The target is a bacterial ArsR family transcriptional regulator.

Target sequence: MIKTILGSEVLEKVLIYFSQREKGYGREIAAFYDINVNQIQKQLKKLEEGAVLVSFLEGRTRVYQFNPSYIFLPELKALVQKAFQFYPSDQVEKLQMNRRRPRQTGKP

Starting nanobody, numbered sequentially along the chain: QVQLQESGGGLVMTGGSLRLSCAVSGRTLIVAMVAWFRQAPGKEREFVSGMRWSSGTTYSADSVKDRFTISRDKTKNTVYLQMNSLKPEDTAVYYCAAATFSDTLFLGYTLFWIYWGQGTQVTVSS

Here is the predicted structure of the unmutated complex.
Amino acid sequence: MIKTILGSEVLEKVLIYFSQREKGYGREIAAFYDINVNQIQKQLKKLEEGAVLVSFLEGRTRVYQFNPSYIFLPELKALVQKAFQFYPSDQVEKLQMNRRRPRQTGKP
Amino acid sequence: QVQLQESGGGLVMTGGSLRLSCAVSGRTLIVAMVAWFRQAPGKEREFVSGMRWSSGTTYSADSVKDRFTISRDKTKNTVYLQMNSLKPEDTAVYYCAAATFSDTLFLGYTLFWIYWGQGTQVTVSS
């Protein structure tokens, strides 16, 4: 979608991930997309160096989120939303799954 | 790909009530947040009340917090704005809006809301 402008499909996927899930860390995102964790970590580091993301330690894990002070954040989010509207429904559903306390289909 | 259509506007007396509806259609799966904005003549569009679609968590501007209530019916894909104790300063075109991000930082920024209805006029007379 916008990967040609960004120069990386992995970078687009990272931005889409944070559009749908407030926080994330490298291994989690890599497992979600089935992408090499080093490729994900490279993009997370690049985005943090550019002040698009910020990170914090939660225990031993470095967790990332959008930087609320990034001056182009509203424009970036609008662009990412335009790309997201063309994503396949199965991928949209997967991104929107409740990961905190899942209630499985067929069980109370 | 998402369409929004407002209804329920009209003329109402000060102190009265009105309920706005917004039908959400098209690719509704991607909708993460919905909101009502309003625009009085000669003024910028301003945030009124918003809601996370999945959880139902609501956010309202301080000026309407105790008088207006946003709600939704997920089975009808419809958003509502219940407006009570209406005042002349509530006179405006009311717009339904939607976004595909679940985010509270940009509730008042019109750029964040990528889908808009065409608006419904609410006029509050003395």

All structures and effects on binding described here are computed, and none has been measured.

What does Thr100Glu, in the nanobody's CDR3 loop, do to the interaction?

Result: The modelled interaction gets much weaker, and the mutant cannot be placed reliably on the target. The backbone of Thr100 hydrogen-bonds to target Gln20 and Gln81, while its side chain bonds to Gln81 and rests against Phe84. Glutamate is longer and charged, and enclosing a charge beside that aromatic ring is probably costly. The starting design remains the best so far.

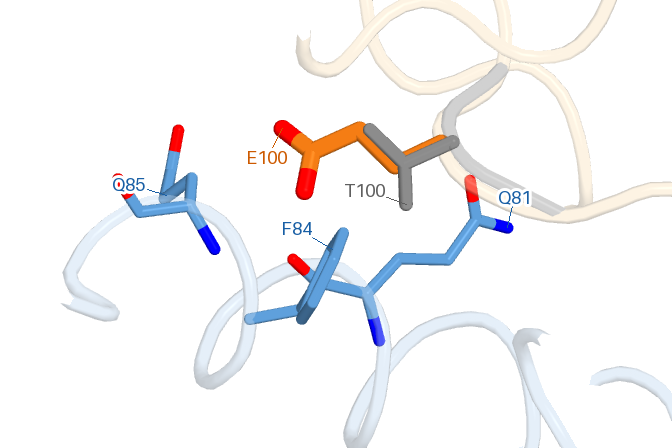
Thr100Glu, laid onto the earlier design's pose, is shown near target Gln81, Phe84 and Gln85, with the old side chain gray, the new one orange and target residues blue. In every panel, a dashed line is a polar contact in that particular model; a bond that most other predictions lack is treated as absent in the text.

How does Asp103Ser, also in CDR3, fare?

Result: It is expected to reduce affinity sharply, and no dependable binding position emerges. Asp103 forms a salt bridge with target Lys77. Serine is shorter and neutral, so the likely cause is the loss of that charge pairing. Aspartate stays.

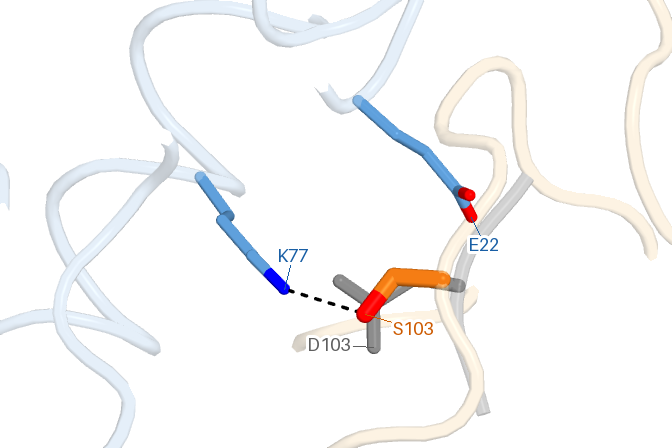
Asp103Ser is shown with target Glu22 and Lys77.

What happens when a CDR3 ring gains a hydroxyl group through Phe112Tyr?

Result: The modelled interaction is essentially unchanged. Both residues hydrogen-bond to target Gln81 through their backbone, which the two amino acids have in common. The added hydroxyl finds no partner on the target, and the change is not carried forward.

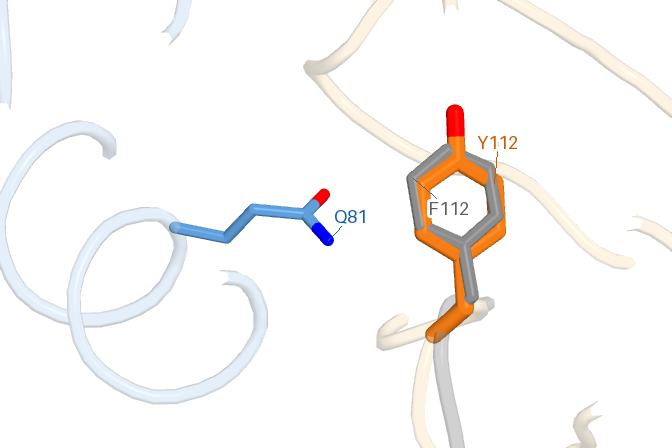
Phe112Tyr is shown with target Gln81.

What comes of making Leu111Arg and Ile114Glu together in CDR3?

Result: The pair is expected to reduce affinity greatly, leaving the binding position uncertain. Leu111 lies against target Glu75 and Ala78, and Ile114 against Gln81. Arginine might seem a match for Glu75, but both changes replace a hydrophobic side chain with one that prefers water. Either or both could be responsible, and neither is kept.

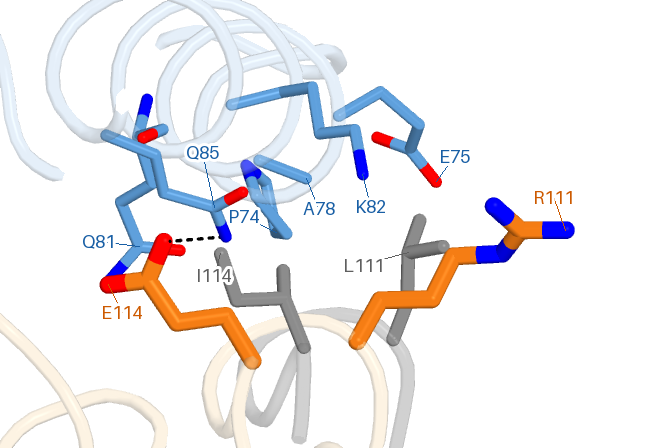
Leu111Arg and Ile114Glu are shown with target Pro74, Glu75, Ala78, Gln81, Lys82 and Gln85.

What is the effect of removing a hydroxyl group from CDR3 with Tyr115Phe?

Result: The modelled interaction gets stronger. Tyr115 hydrogen-bonds to target Gln85, whereas phenylalanine rests against the same residue. A hydrogen bond can be worth little when water could satisfy both partners, so the ring contact may be the better bargain here. This mutant becomes the best design so far.

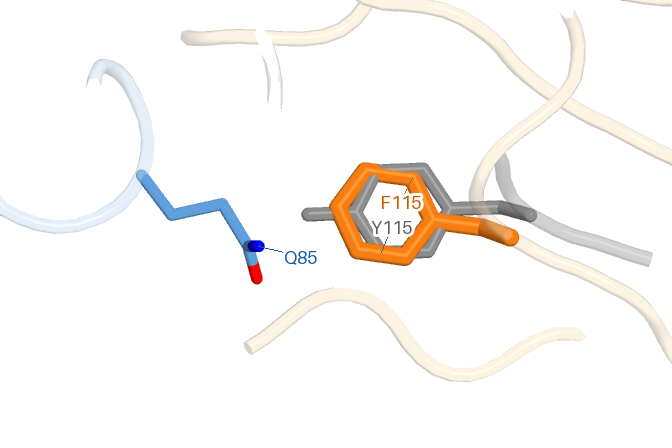
Tyr115Phe is shown with target Gln85.

With Phe115 in place, how does the CDR3 change Thr100Leu compare?

Result: Predicted affinity stays about level. Leucine keeps the backbone hydrogen bonds to target Gln20 and Gln81, gives up threonine's side-chain bond, and lies against Gln81, Phe84 and Gln85. Nearby, binder Phe101 trades its contacts with target Phe66 and Lys77 for Gln20 and Phe84, and binder Ile30 loses Phe84. The gains and losses seem to cancel, which suggests that the hydroxyl is replaceable. Thr100 is retained.

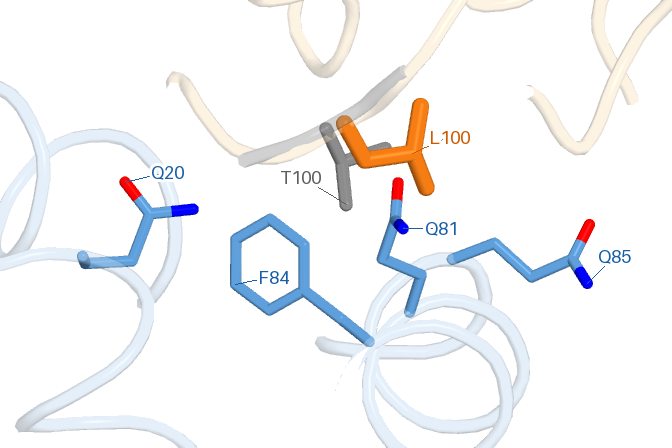
Thr100Leu is shown with target Gln20, Gln81, Phe84 and Gln85.

How does the design respond to Phe101Met and Ile114Leu, both in CDR3?

Result: Together they are expected to enhance affinity. Phe101 touches target Ser19, Phe66, Lys77, Val80 and Gln81, and methionine keeps only Ser19, Lys77 and Gln81. Residue 114 meets target Gln81 and Lys82 both before and after, while binder Leu111 loses touch with Glu75.

The contacts do not explain the gain. Flexible methionine or the different branching of leucine may fit more comfortably, but neither can be credited alone. Both join Phe115 in the best design so far.

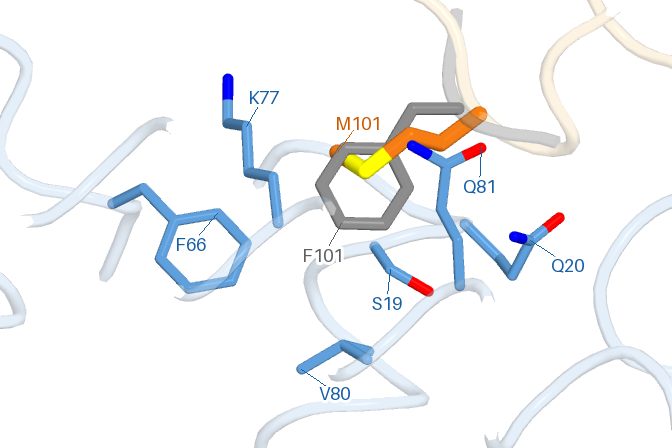
Phe101Met is shown with target Ser19, Gln20, Phe66, Lys77, Val80 and Gln81.

What does Thr100Glu do now that its CDR3 neighbour is Met101?

Result: Once again the modelled interaction gets far weaker, with no trustworthy placement. Thr100 has the same contacts with target Gln20, Gln81 and Phe84 as before. Since leucine is tolerated at this position, glutamate's charge is a likelier problem than extra bulk or the missing hydroxyl. The change is dropped.

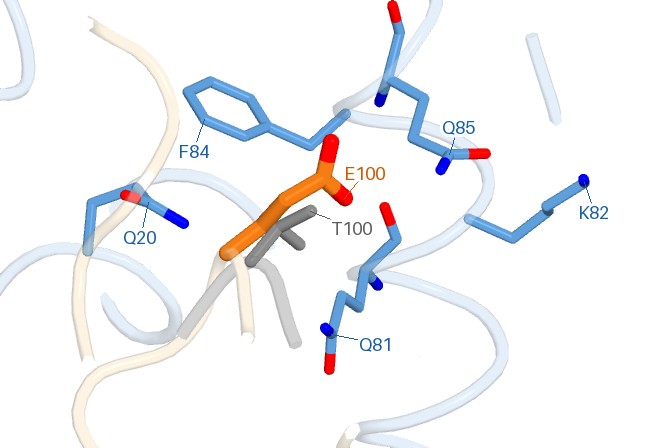
Thr100Glu is shown with target Gln20, Gln81, Lys82, Phe84 and Gln85.

How does a small polar side chain perform in CDR3 with Phe115Asn?

Result: It is expected to reduce affinity. Asparagine replaces the ring's contact with target Gln85 with a hydrogen bond. Binder Met101 gains a backbone bond to Gln81, but binder Arg27 and Leu29 lose target Ser89, and Leu111 loses Ala78. Both tyrosine and asparagine bond to Gln85 and both trail phenylalanine, which points to a preference for nonpolar contact. Phe115 stays.

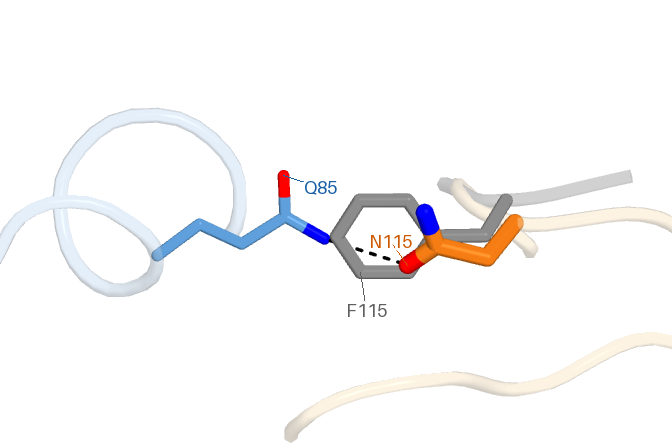
Phe115Asn is shown with target Gln85.

Turning to the CDR1 loop, what does Arg27Asn do?

Result: The modelled interaction gets weaker. Arg27 hydrogen-bonds to the backbone of target Gln85 and Tyr87, and also to Ser89, where a helix gives way to a short loop. Asparagine only grazes Gln85. It probably lacks the reach and the broad, hydrogen-donating tip that let arginine span these partners, and it is not adopted.

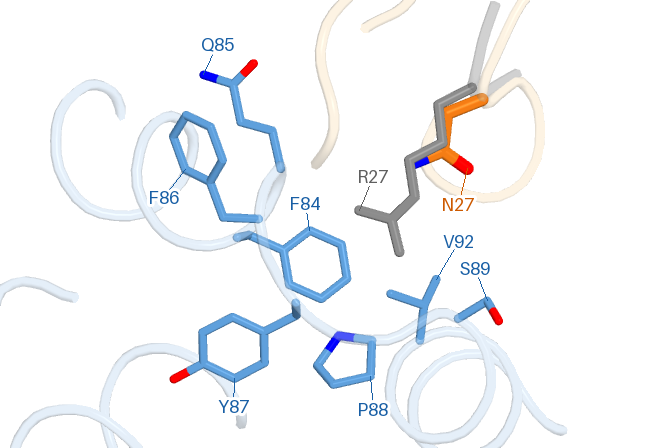
Arg27Asn is shown with target Phe84, Gln85, Phe86, Tyr87, Pro88, Ser89 and Val92.

What follows from combining Leu29Phe in CDR1 with Asp103Ser in CDR3?

Result: A large drop in affinity is expected, and the complex cannot be modelled with confidence. Leu29 nestles against target Ser89, Val92 and Glu93, with a backbone hydrogen bond to Gln96. Asp103Ser removes the charge that pairs with target Lys77 and is very damaging by itself in the starting design. It could account for the whole loss, so little is learned about Phe29. Neither change is kept.

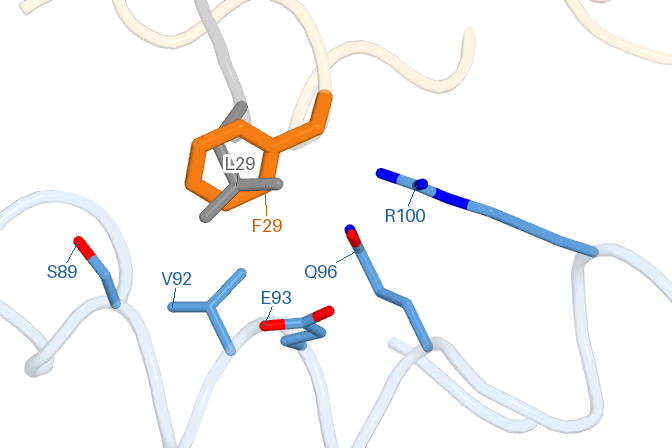
Leu29Phe is shown with target Ser89, Val92, Glu93, Gln96 and Arg100.

What about Ala99Asp, near the start of CDR3?

Result: The modelled interaction gets much weaker, and the nanobody's placement becomes unreliable. Ala99 only brushes target Gln81, so lost contact hardly explains this. Aspartate may bring a charge into a cramped spot, or disturb the loop just before binder Thr100. Alanine remains, a reminder that a residue with little contact is not necessarily free to vary.

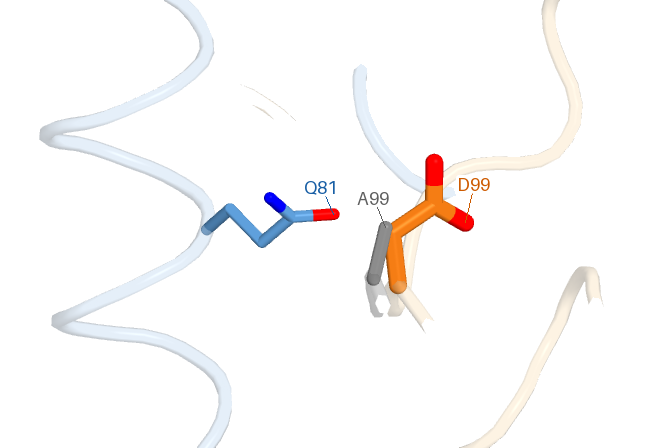
Ala99Asp is shown with target Gln81.

How does the polar change Ile30Gln play out in CDR1?

Result: This mutant is expected to reduce affinity. Ile30 sits against target Phe84, Gln85 and Val92, and glutamine exchanges all this for a hydrogen bond to the backbone of Phe84. Binder Leu29 also loses target Ser89 and Val92, and binder Phe106 loses Lys77, though Met101 gains a backbone bond to Gln81. The new bonds apparently do not repay uncovering a largely hydrophobic patch, so Ile30 stays.

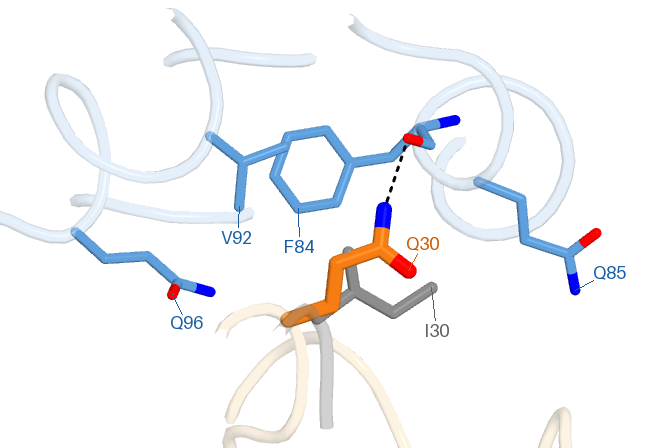
Ile30Gln is shown with target Phe84, Gln85, Val92 and Gln96.

What happens with Leu29Trp in CDR1 alongside Phe112Gln in CDR3?

Result: The modelled interaction gets far weaker, without a credible binding position. Tryptophan may be too bulky for leucine's place against target Ser89, Val92 and Glu93. Glutamine removes a ring that, in the best design so far, leans on target Gln81 beside its own backbone hydrogen bond. The two effects cannot be separated, and both changes are set aside.

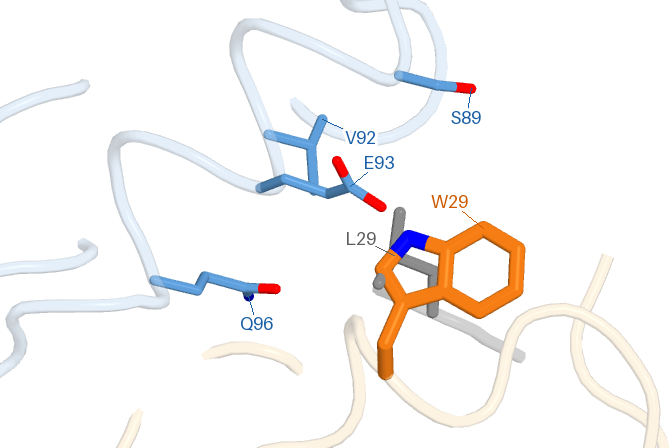
Leu29Trp is shown with target Ser89, Val92, Glu93 and Gln96.

What is the effect of shortening a CDR3 side chain with Leu105Ala?

Result: Affinity is expected to fall. Leu105 touches Pro68 in a target loop, while alanine makes no lasting contact with the target. Binder Gln1 picks up a contact with target Gln85, evidently without making up the difference. Proline's ring offers a nonpolar surface that leucine seems long enough to cover, and Leu105 is retained.

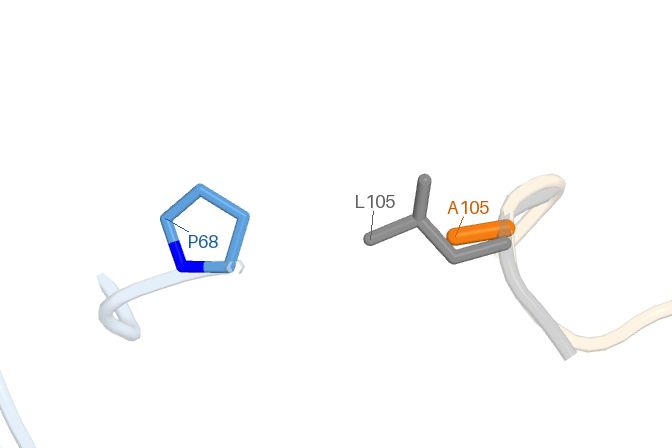
Leu105Ala is shown with target Pro68.

How does the CDR3 change Phe112Ser compare?

Result: The modelled interaction gets weaker. Serine preserves the backbone hydrogen bond to target Gln81 but loses the ring's contact with it, and binder Phe106 loses target Lys77. With tyrosine tolerated and serine unfavorable, a large ring seems useful here, perhaps also as a brace for the loop. Phe112 stays.

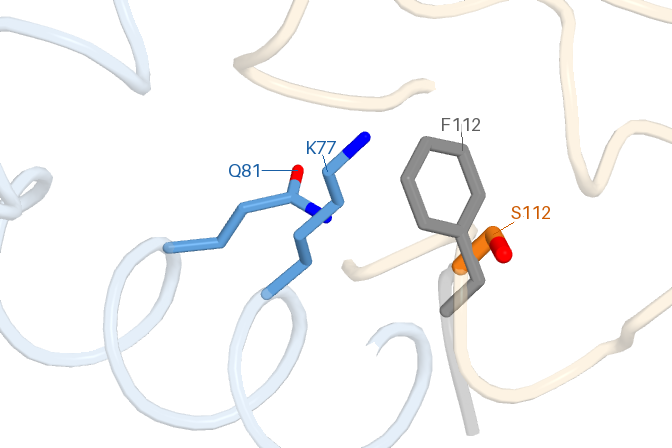
Phe112Ser is shown with target Lys77 and Gln81.

What does Leu114Asp do in CDR3?

Result: It is expected to reduce affinity severely, and no reliable complex is predicted. Leu114 lies along target Gln81 and Lys82. The lysine might suggest an acidic partner, but its long carbon stem also offers nonpolar surface. Isoleucine and leucine both suit this position, whereas both mutants with an acid here fare badly, although the glutamate comes with a second change. Hydrophobic contact appears to be preferred, and Leu114 is kept.

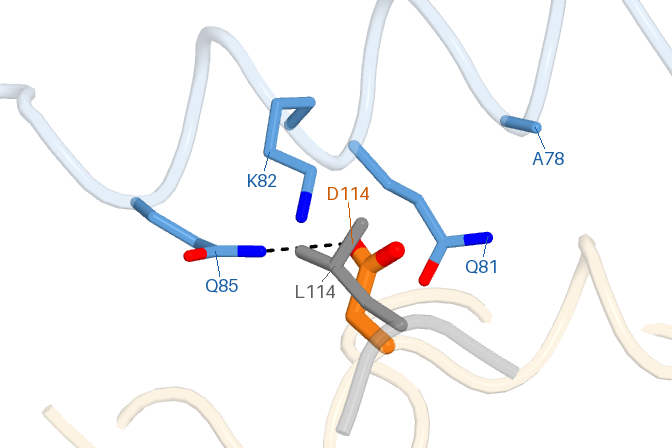
Leu114Asp is shown with target Ala78, Gln81, Lys82 and Gln85.

What comes of exchanging one hydrophobic CDR3 residue for another with Met101Leu?

Result: The modelled interaction gets much weaker. Leucine touches target Ser19, Lys77 and Gln81 just as methionine does, and the only contact lost is between binder Phe106 and Lys77. That hardly explains so large an effect. Shape may matter, with a slender methionine or a flat phenylalanine ring fitting where leucine's forked tip does not. Met101 remains.

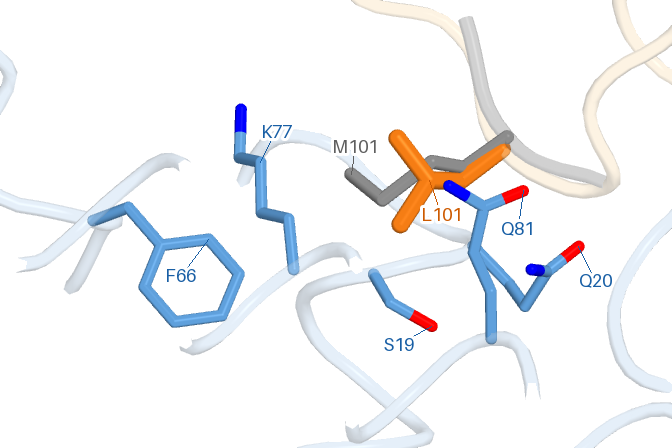
Met101Leu is shown with target Ser19, Gln20, Phe66, Lys77 and Gln81.

How do two larger side chains fare, with Ile30Tyr in CDR1 and Ala99Leu in CDR3?

Result: They are expected to reduce affinity greatly, and the nanobody shifts on the target. Tyr30 keeps target Gln85 and Val92, loses Phe84, and hydrogen-bonds to the backbone of Tyr87 and Ser89. Leu99 presses on target Gln81, which alanine only skims. Binder Thr100, Leu105 and Phe106 gain contacts with the Gln81 backbone, Pro74 and Ala78, respectively, but binder Arg27 loses its bonds to Tyr87 and Ser89, and Thr100 loses Phe84.

Tyrosine may be competing with Arg27, or leucine may be nudging the loop aside. The cause cannot be assigned to either, and neither is carried forward.

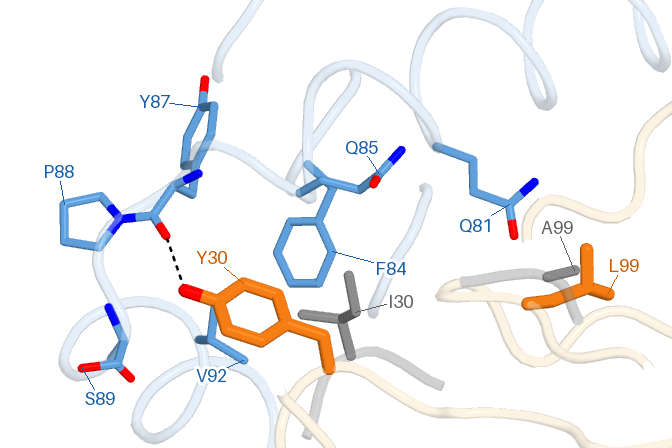
Ile30Tyr and Ala99Leu are shown with target Gln81, Phe84, Gln85, Tyr87, Pro88, Ser89 and Val92.

The best design overall carries Phe101Met, Ile114Leu and Tyr115Phe. Its interface is predicted with confidence, and its modelled interaction is much stronger than that of the starting nanobody.

Final sequence: QVQLQESGGGLVMTGGSLRLSCAVSGRTLIVAMVAWFRQAPGKEREFVSGMRWSSGTTYSADSVKDRFTISRDKTKNTVYLQMNSLKPEDTAVYYCAAATMSDTLFLGYTLFWLFWGQGTQVTVSS

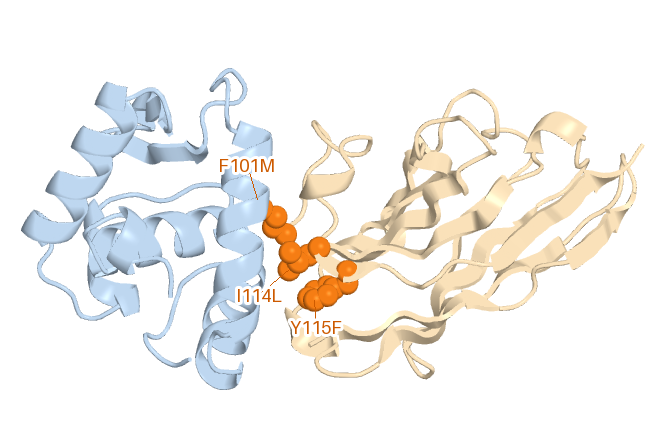
The final complex is shown with the target pale blue, the binder pale orange and the side chains that differ from the start as orange spheres.

The predictions favor a binder that covers the target's helical face from Leu73 to Gln85 with mostly hydrophobic side chains, supported by well-placed polar bonds. Target Gln81 is the hub, bonding to the backbones of binder Thr100 and Phe112. Position 100 accepts threonine or leucine, and position 112 phenylalanine or tyrosine. Methionine at 101 and leucine at 114 are favored as a pair, with nonpolar phenylalanine at 115 and a leucine at 105 to reach target Pro68. Binder Phe106, Tyr109 and Leu111 complete the cover over target Leu73 to Ala78, although none is varied alone.

Charged side chains are favored where they have well-positioned partners: binder Asp103 opposite target Lys77, and binder Arg27 reaching target Gln85, Tyr87 and Ser89. Beside Arg27, the predictions support hydrophobic Ile30 against target Phe84 and Val92. Leu29 is the cautious choice next door, since larger rings there are tried only with other changes.

The predictions disfavor acids at binder positions 99, 100 and 114, leucine at 101, short side chains at 27, 105 and 112, and enlarging 30 and 99 together. They also disfavor giving up nonpolar contact at 30 or 115 for a hydrogen bond, even where the target surface looks polar.